User: Which surface of the target, a SchA/CurD-like domain-containing protein from Actinomycetes, does this nanobody cover?

Target: MIQRYAVTFRVRPGTEEAVAELLATYDSPNLRVDDDTRLVSTSVFMHGTTIVRMLEIEGDLIKVMRHLSQEPTIQHVETELHKYLVEEDKRDMSDPEGARKFFAKAMMRTVVTRWSPDDVRVAAANGAAQ

Starting nanobody: EVQLVESGGGLVQPGGSLTLSCAASGFPFQYQIMAWYRQAPGKKRELVAGIRSSGATKYMDSVKGRFTISRDNAKNSVYLQMNSLRAEDTAVYYCARLRTSPDIAYARVSSWGQGTLVTVSS

The two are predicted to dock like this:
């Protein structure tokens, strides 16, 4: 079943284009963690200095986050991104729990997900009556 | 400042070979998708070959087996080895840095070089 998460954070005024370029240009790391867990997709949206990243995942989010944190490309991007974050959204890079705390703070509450009846992912997941 | 500087173009006879080079600066080259495009007179610019940060490659069908794209992350450079050149390969060749995409053929271009002319003529 595909699970959806979104995080939000802000960048300093005047850095919007640099941030958009950073987030759009790095090549994707390996998105499969194991037979049961993968990152299906990620999308980044920007409005002013506010950024929203949506994640679609099959399997275990914690496994996905651990996998990505070990990828050199992602480590580079996160180090560069940190330079643009407003102070309130910066991670404590010396804290081994810093990434988890940042993620928990940035996580958006899911209000609703609506599916097309024709979506094969939804059809397979919701074959029983709701 | 992002810079992409192509070199190696020139006049070559059919069946000949050329190596194009693109020196890149101003961005973290090792994490980016790079590509070569070409534009023949009166035609749209089209993808020739692309190479992911992993080294995975994609080629347009008309150049498969004749052209080889490669990269050297230590030199921040991407190359196009062109063999068995034909008159229809005559074009301005452009180095490009791409935005991420699951399919290189549909990737948007983030930065272009200024181009190098390849002329295949007897």
């Amino acid at each position: 079943m595909i699970q959806r998460y979104a995080v939000t954070f802000r960048v300093r005024p005047g850095t919007e284009e640099a941030v958009a370029e950073l987030l759009a240009t790095y090549d994707s790391p390996n998105l499969r963690v194991d037979d049961d867990t993968r990152l299906v997709s990620t999308s980044v949206f920007m409005h002013g200095t506010t950024i929203v990243r949506m994640l679609e995942i099959e399997g275990d989010l914690i496994k996905v986050m651990r996998h990505l944190s070990q990828e050199p490309t992602i480590q580079h991007v996160e180090t560069e991104l940190h330079k643009y974050l407003v102070e309130e959204d910066k991670r404590d890079m010396s804290d081994p729990e810093g990434a988890r705390k940042f993620f928990a703070k940035a996580m958006m509450r899911t209000v609703v997900t609506r599916w097309s009846p024709d979506d094969v992912r939804v059809a397979a997941a919701n074959g029983a009556a709701q | 400042e992002v810079q992409l500087v192509e070199s190696g173009g020139g006049l070559v006879q059919p069946g000949g070979s050329l190596t194009l080079s693109c020196a890149a600066s101003g961005f973290p080259f090792q994490y980016q998708i790079m590509a070569w495009y070409r534009q023949a007179p009166g035609k749209k610019r089209e993808l020739v070959a692309g190479i992911r940060s992993s080294g995975a490659t994609k080629y347009m069908d008309s150049v498969k087996g004749r052209f080889t794209i490669s990269r050297d992350n230590a030199k921040n450079s991407v190359y196009l080895q062109m063999n068995s050149l034909r008159a229809e390969d005559t074009a301005v060749y452009y180095c490009a840095r791409l935005r991420t995409s699951p399919d290189i053929a549909y990737a948007r271009v983030s930065s272009w070089g200024q181009g190098t002319l390849v002329t295949v003529s007897s």

Advisor: It covers a helical stretch from E21 to T25, the loop from Y26 to P29, and P72, T73 and H76 on another helix. Numbering is sequential along each chain. All structures and outcomes here are computed predictions, plausible but unverified by experiment.

User: Does the nanobody's T100→R variant lose affinity for the target?

Advisor: Yes, it is predicted to lose affinity. T100 in CDR3 hydrogen-bonds to target S28 and, backbone to backbone, to target A24. Arginine may suit this site poorly, but the variant has no reliable pose to show why. The starting sequence remains the working design.

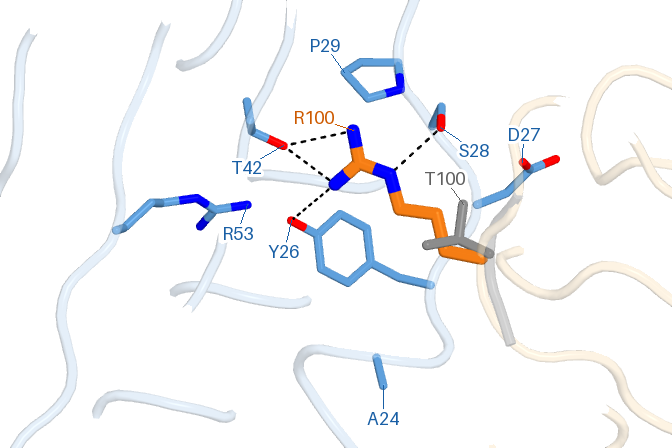
T100→R near target A24, D27 and S28, with the old side chain gray, the new one orange and target residues blue. In every panel, a dashed line is a polar contact in that particular model; the text follows the consensus of the predictions, so the two can differ.

User: Does Y31→F/T100→G improve binding?

Advisor: No, it is predicted to be roughly neutral and is not kept. In CDR1, F31 retains tyrosine's backbone bond to target D27 and its packing against T73 and H76, and adds P72. G100 keeps the backbone bond to target A24 but loses S28, while binder S110 loses its hydrogen bond to target E21.

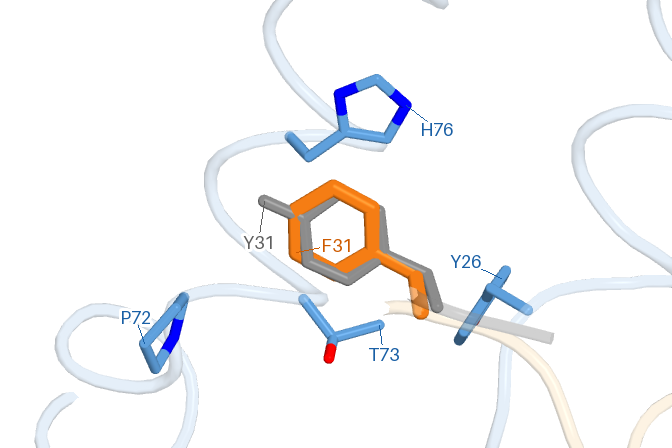
Y31→F beside target P72, T73 and H76.

User: Does T100→I compromise recognition of the target?

Advisor: No, predicted recognition is essentially unaffected. Isoleucine trades the hydrogen bond to target S28 for packing against A24 and D27, apparently an even exchange, and the backbone bond persists. The working design keeps threonine.

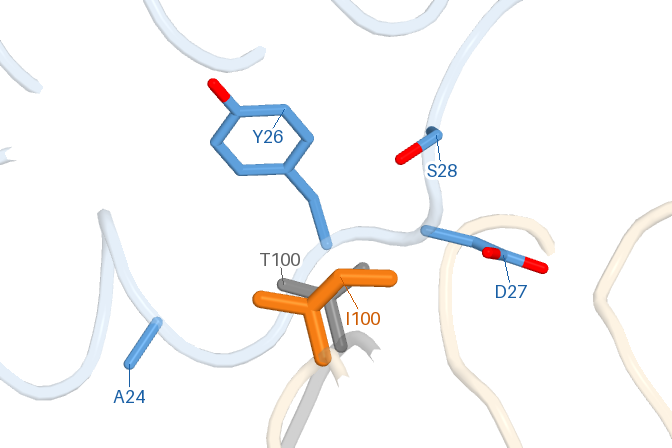
T100→I with target A24, Y26, D27 and S28.

User: Does Q32→I/T100→H reduce binding?

Advisor: No, modelled binding holds, though neither edit is carried forward. I32 gives up glutamine's hydrogen bond to target T25 and rests against both T25 and Y26. H100 keeps threonine's bonds and adds one to target D27, and binder Y31 reaches target P72.

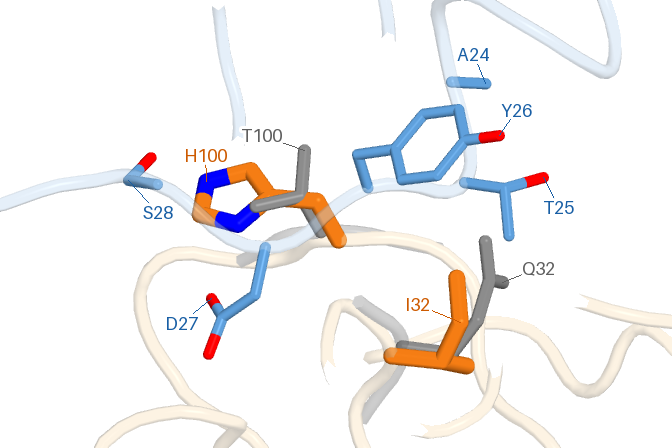
Q32→I/T100→H along target residues A24 to S28.

User: Is binding stronger or weaker with P28→Q/Y31→A/S53→T/S54→M?

Advisor: Much weaker, by prediction, with no dependable pose, so the variant is dropped. Binder P28 and Y31 normally lie against target H76, while in CDR2, S53 hydrogen-bonds to target D27 and S54 only grazes it. Removing the Y31 ring plausibly hurts, but no single edit can be blamed.

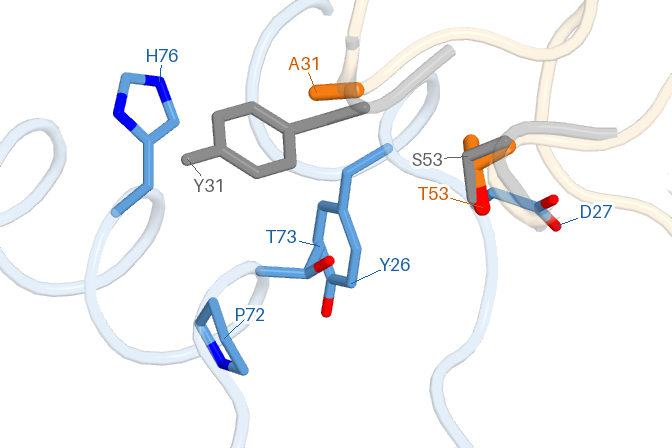
Y31→A/S53→T laid onto the earlier pose, near target D27, T73 and H76.

User: Does Q32→H/I33→A/R97→W/R99→G cost affinity?

Advisor: Yes, a large loss is predicted, and the working design stands. The edits remove both arginines that form salt bridges with target E21, shorten the side chain resting on D27, and replace a hydrogen-bond partner of T25. Any of these may matter, and the new pose is too uncertain to interpret.

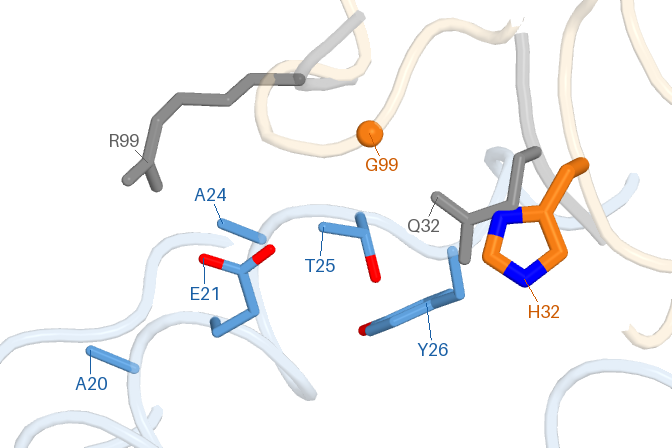
Q32→H/R99→G near target E21, A24, T25 and Y26.

User: Does Q32→Y/T100→H improve binding?

Advisor: Yes, predicted binding improves, and this becomes the working design. Y32 packs against target T25 and Y26 without glutamine's hydrogen bond, and H100 preserves the bonds to target A24 and S28. Binder Y31 gains target P72, although R52 loses its packing on target D27 and S110 its bond to target E21. The neutral Q32→I/T100→H variant differs only at position 32, which points to tyrosine, perhaps because its broad ring covers the surface better.

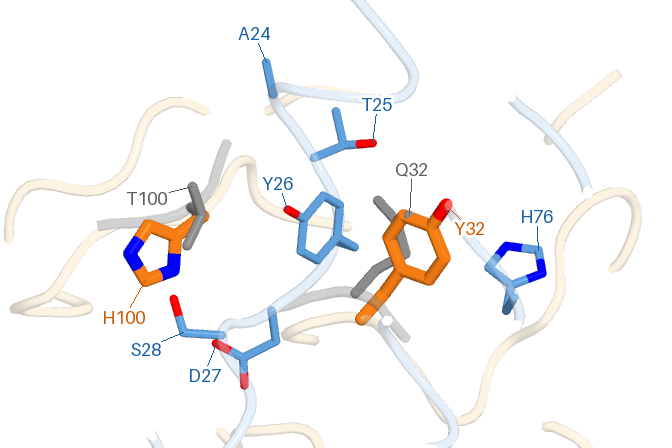
Q32→Y/T100→H with target A24, T25, Y26, S28 and H76.

User: Does S53→F compromise recognition?

Advisor: Yes, recognition is expected to suffer, so serine stays. Binder S53 hydrogen-bonds to target D27 through both backbone and side chain. A rigid phenyl ring may fit badly there, though no trustworthy pose confirms it.

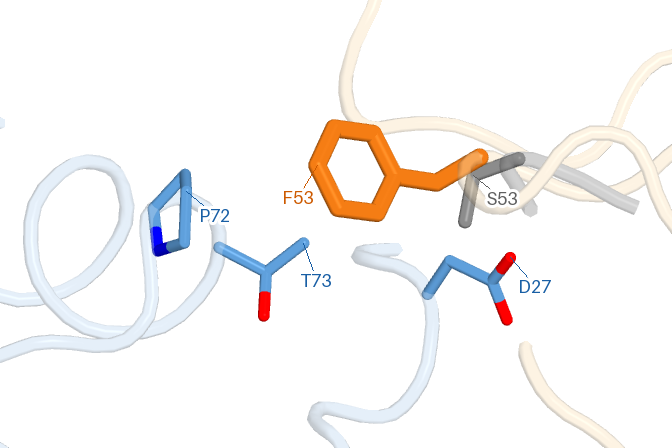
S53→F near target D27, P72 and T73.

User: Does L98→S reduce binding?

Advisor: No, computed binding holds. Leucine and serine each only brush target T25, so this CDR3 side chain seems to contribute little. The edit is not adopted.

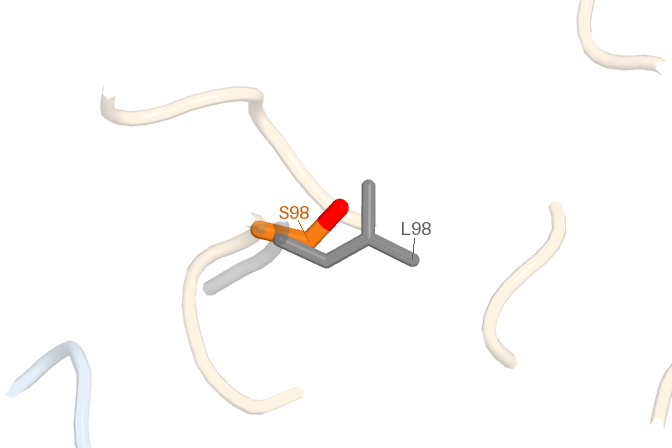
L98→S, with no target residue close enough to be drawn.

User: Which word fits binding with Y32→L, stronger or weaker?

Advisor: Weaker, in the prediction, so tyrosine stays. Leucine still touches target T25 and Y26, binder H100 gains packing on target S28, and S110 regains its bond to target E21. The contacts do not explain the loss, but together with the isoleucine result, it suggests that position 32 prefers a ring to a branched aliphatic chain.

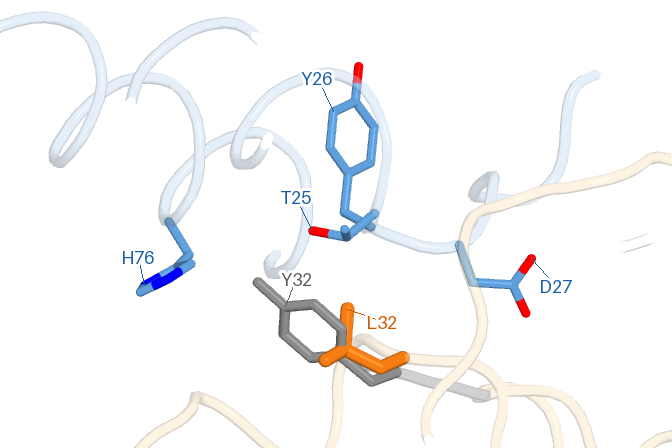
Y32→L beside target T25, Y26 and H76.

User: Does the S53→K variant lose affinity?

Advisor: No, predicted affinity is preserved, and the working design is unchanged. Lysine loses serine's side-chain bond to target D27 but keeps the backbone bond and packing. New hydrogen bonds to target T73 and the S28 backbone may compensate, so a long, flexible chain appears to fit.

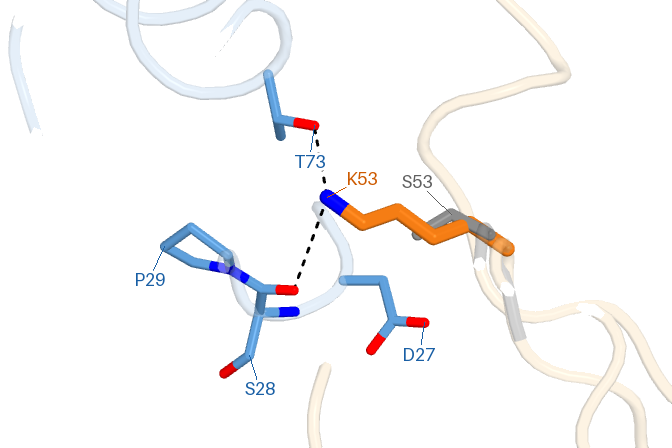
S53→K among target D27, S28, P29 and T73.

User: Does F29→V improve binding?

Advisor: Yes, the predicted gain is large, and V29 joins the working design. Neither residue makes lasting contact with the target. Elsewhere, binder Y32 gains packing and a hydrogen bond with target H76, and R52 packs against target D27 again, while R97 loses its salt bridge to target E21 and H100 its bond to target S28. The effect is probably indirect, with the smaller side chain letting CDR1 settle differently.

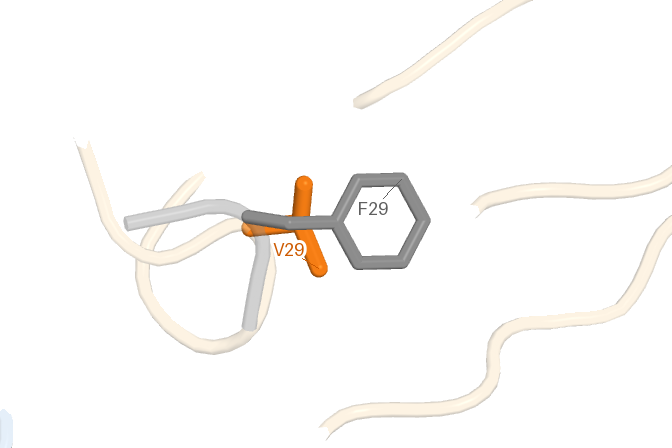
F29→V, with no target residue near enough to appear.

User: Does P28→S/Y31→N/I33→Y/R97→S compromise recognition?

Advisor: Yes, predicted recognition is severely compromised, and the variant is set aside. It removes the binder's proline and tyrosine from target H76 and puts a bulkier residue beside D27, whereas binder R97 is by now only loosely in contact. Lost CDR1 packing is a possible cause, but the edits are not separated and no pose is reliable.

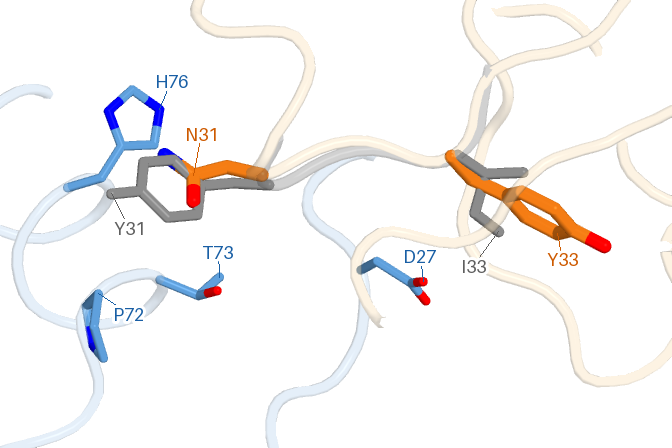
Y31→N/I33→Y laid onto the earlier pose, near target D27, P72, T73 and H76.

User: Does P28→E/Y32→E/R52→T/S53→T reduce binding?

Advisor: Yes, modelled binding falls sharply, with no clear pose, and nothing is kept. The edits remove binder R52's salt bridge to target D27 and the rings lying against H76. They also bring negative charge toward a patch containing E21 and D27, so repulsion may add to the damage.

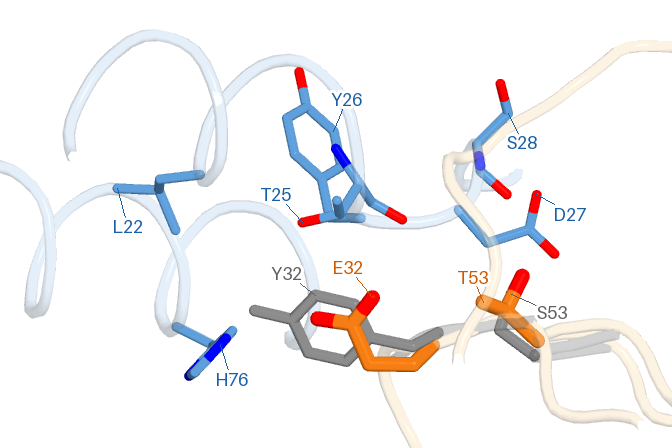
Y32→E/S53→T laid onto the earlier pose, near target T25, Y26, D27 and H76.

User: Stronger or weaker binding for P28→N/Y31→W?

Advisor: Far weaker, as predicted, so the working design stands. W31 keeps tyrosine's contacts and even adds a hydrogen bond to target H76. However, N28 loses proline's packing there, and binder Y32 loses its hold on H76 too. Those losses seem to outweigh the new bond and R97's restored salt bridge to target E21, though either edit could be responsible.

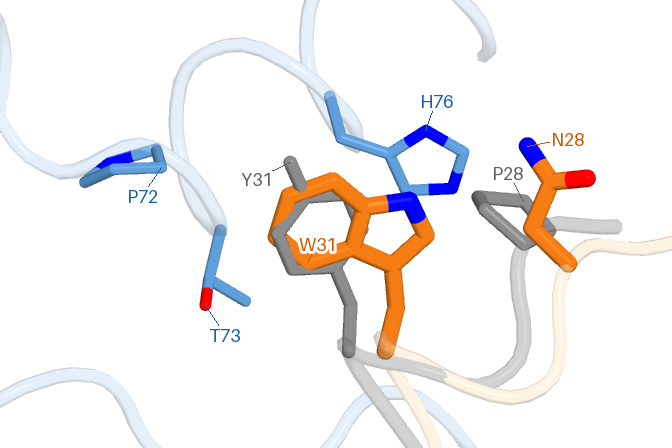
P28→N/Y31→W beside target P72, T73 and H76.

User: Does the Y31→F/S53→L/R99→Y/S110→N variant lose affinity?

Advisor: No, it is predicted to gain affinity and becomes the working design. F31 keeps tyrosine's contacts. L53 loses the side-chain bond to target D27, retains the backbone bond, and adds packing against P29 and T73. Y99 still covers target A24 and T25 without arginine's salt bridge to E21, but binder R97 regains its own. N110 swaps a hydrogen bond to target E21 for packing on E21 and T25. Broader packing may explain the gain, which belongs to the edits as a group.

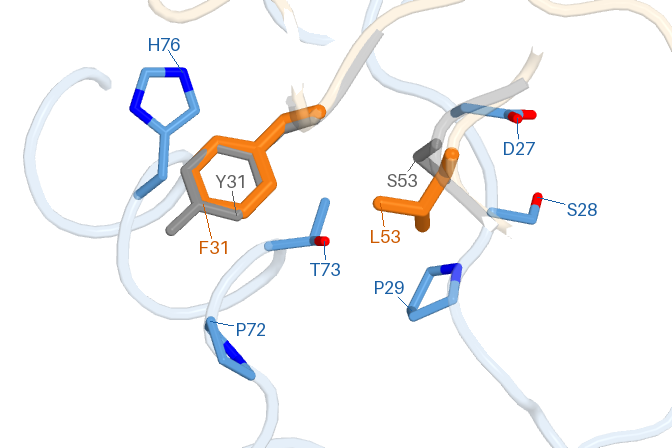
Y31→F/S53→L with target D27, P29, P72, T73 and H76.

User: Does H100→M improve binding?

Advisor: No, the prediction is roughly neutral, so histidine stays. Methionine exchanges histidine's current hydrogen bond to target D27 for packing against Y26. The backbone bond to target A24 survives again, which may be why such different side chains are tolerated.

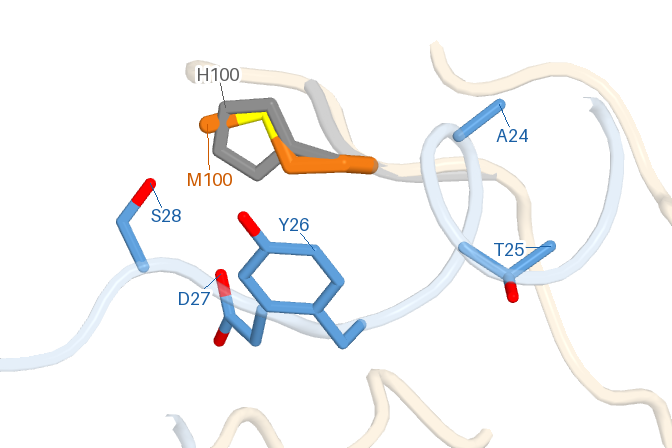
H100→M near target A24, Y26 and D27.

User: Which design is best overall?

Advisor: The one carrying F29→V/Y31→F/Q32→Y/S53→L/R99→Y/T100→H/S110→N. It is predicted to bind far better than the start, and its interface is modelled with confidence.

Final nanobody: EVQLVESGGGLVQPGGSLTLSCAASGFPVQFYIMAWYRQAPGKKRELVAGIRLSGATKYMDSVKGRFTISRDNAKNSVYLQMNSLRAEDTAVYYCARLYHSPDIAYARVNSWGQGTLVTVSS

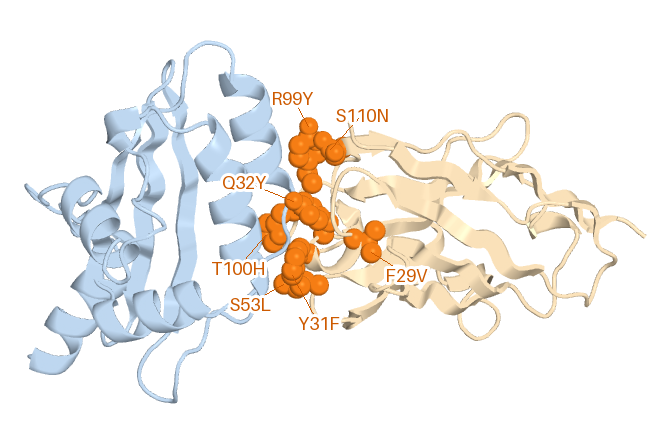
The whole final complex, with the target pale blue, the binder pale orange and side chains that differ from the start as orange spheres.

User: What does this target want from a binder?

Advisor: The predictions favor CDR1 rings gathered around target H76. That means proline at binder position 28, phenylalanine or tyrosine at 31 to cover target P72 and T73 as well, and tyrosine at 32 to reach target T25 and Y26. At binder position 29, valine is strongly preferred to phenylalanine despite making no steady contact.

Target D27 is held by the backbones of binder positions 31 and 53, packing from I33 and a salt bridge from R52. Position 53 accepts serine, lysine or, alongside other edits, leucine. In CDR3, R97 pairs with target E21, Y99 and N110 pack around target T25, and position 100 supplies a backbone bond to target A24 with a range of uncharged side chains.

The predictions argue against arginine at binder position 100, phenylalanine at 53 and leucine at 32. They also disfavor replacing P28, removing both R97 and R99, or adding acidic residues while losing R52, although that evidence comes only from combined edits.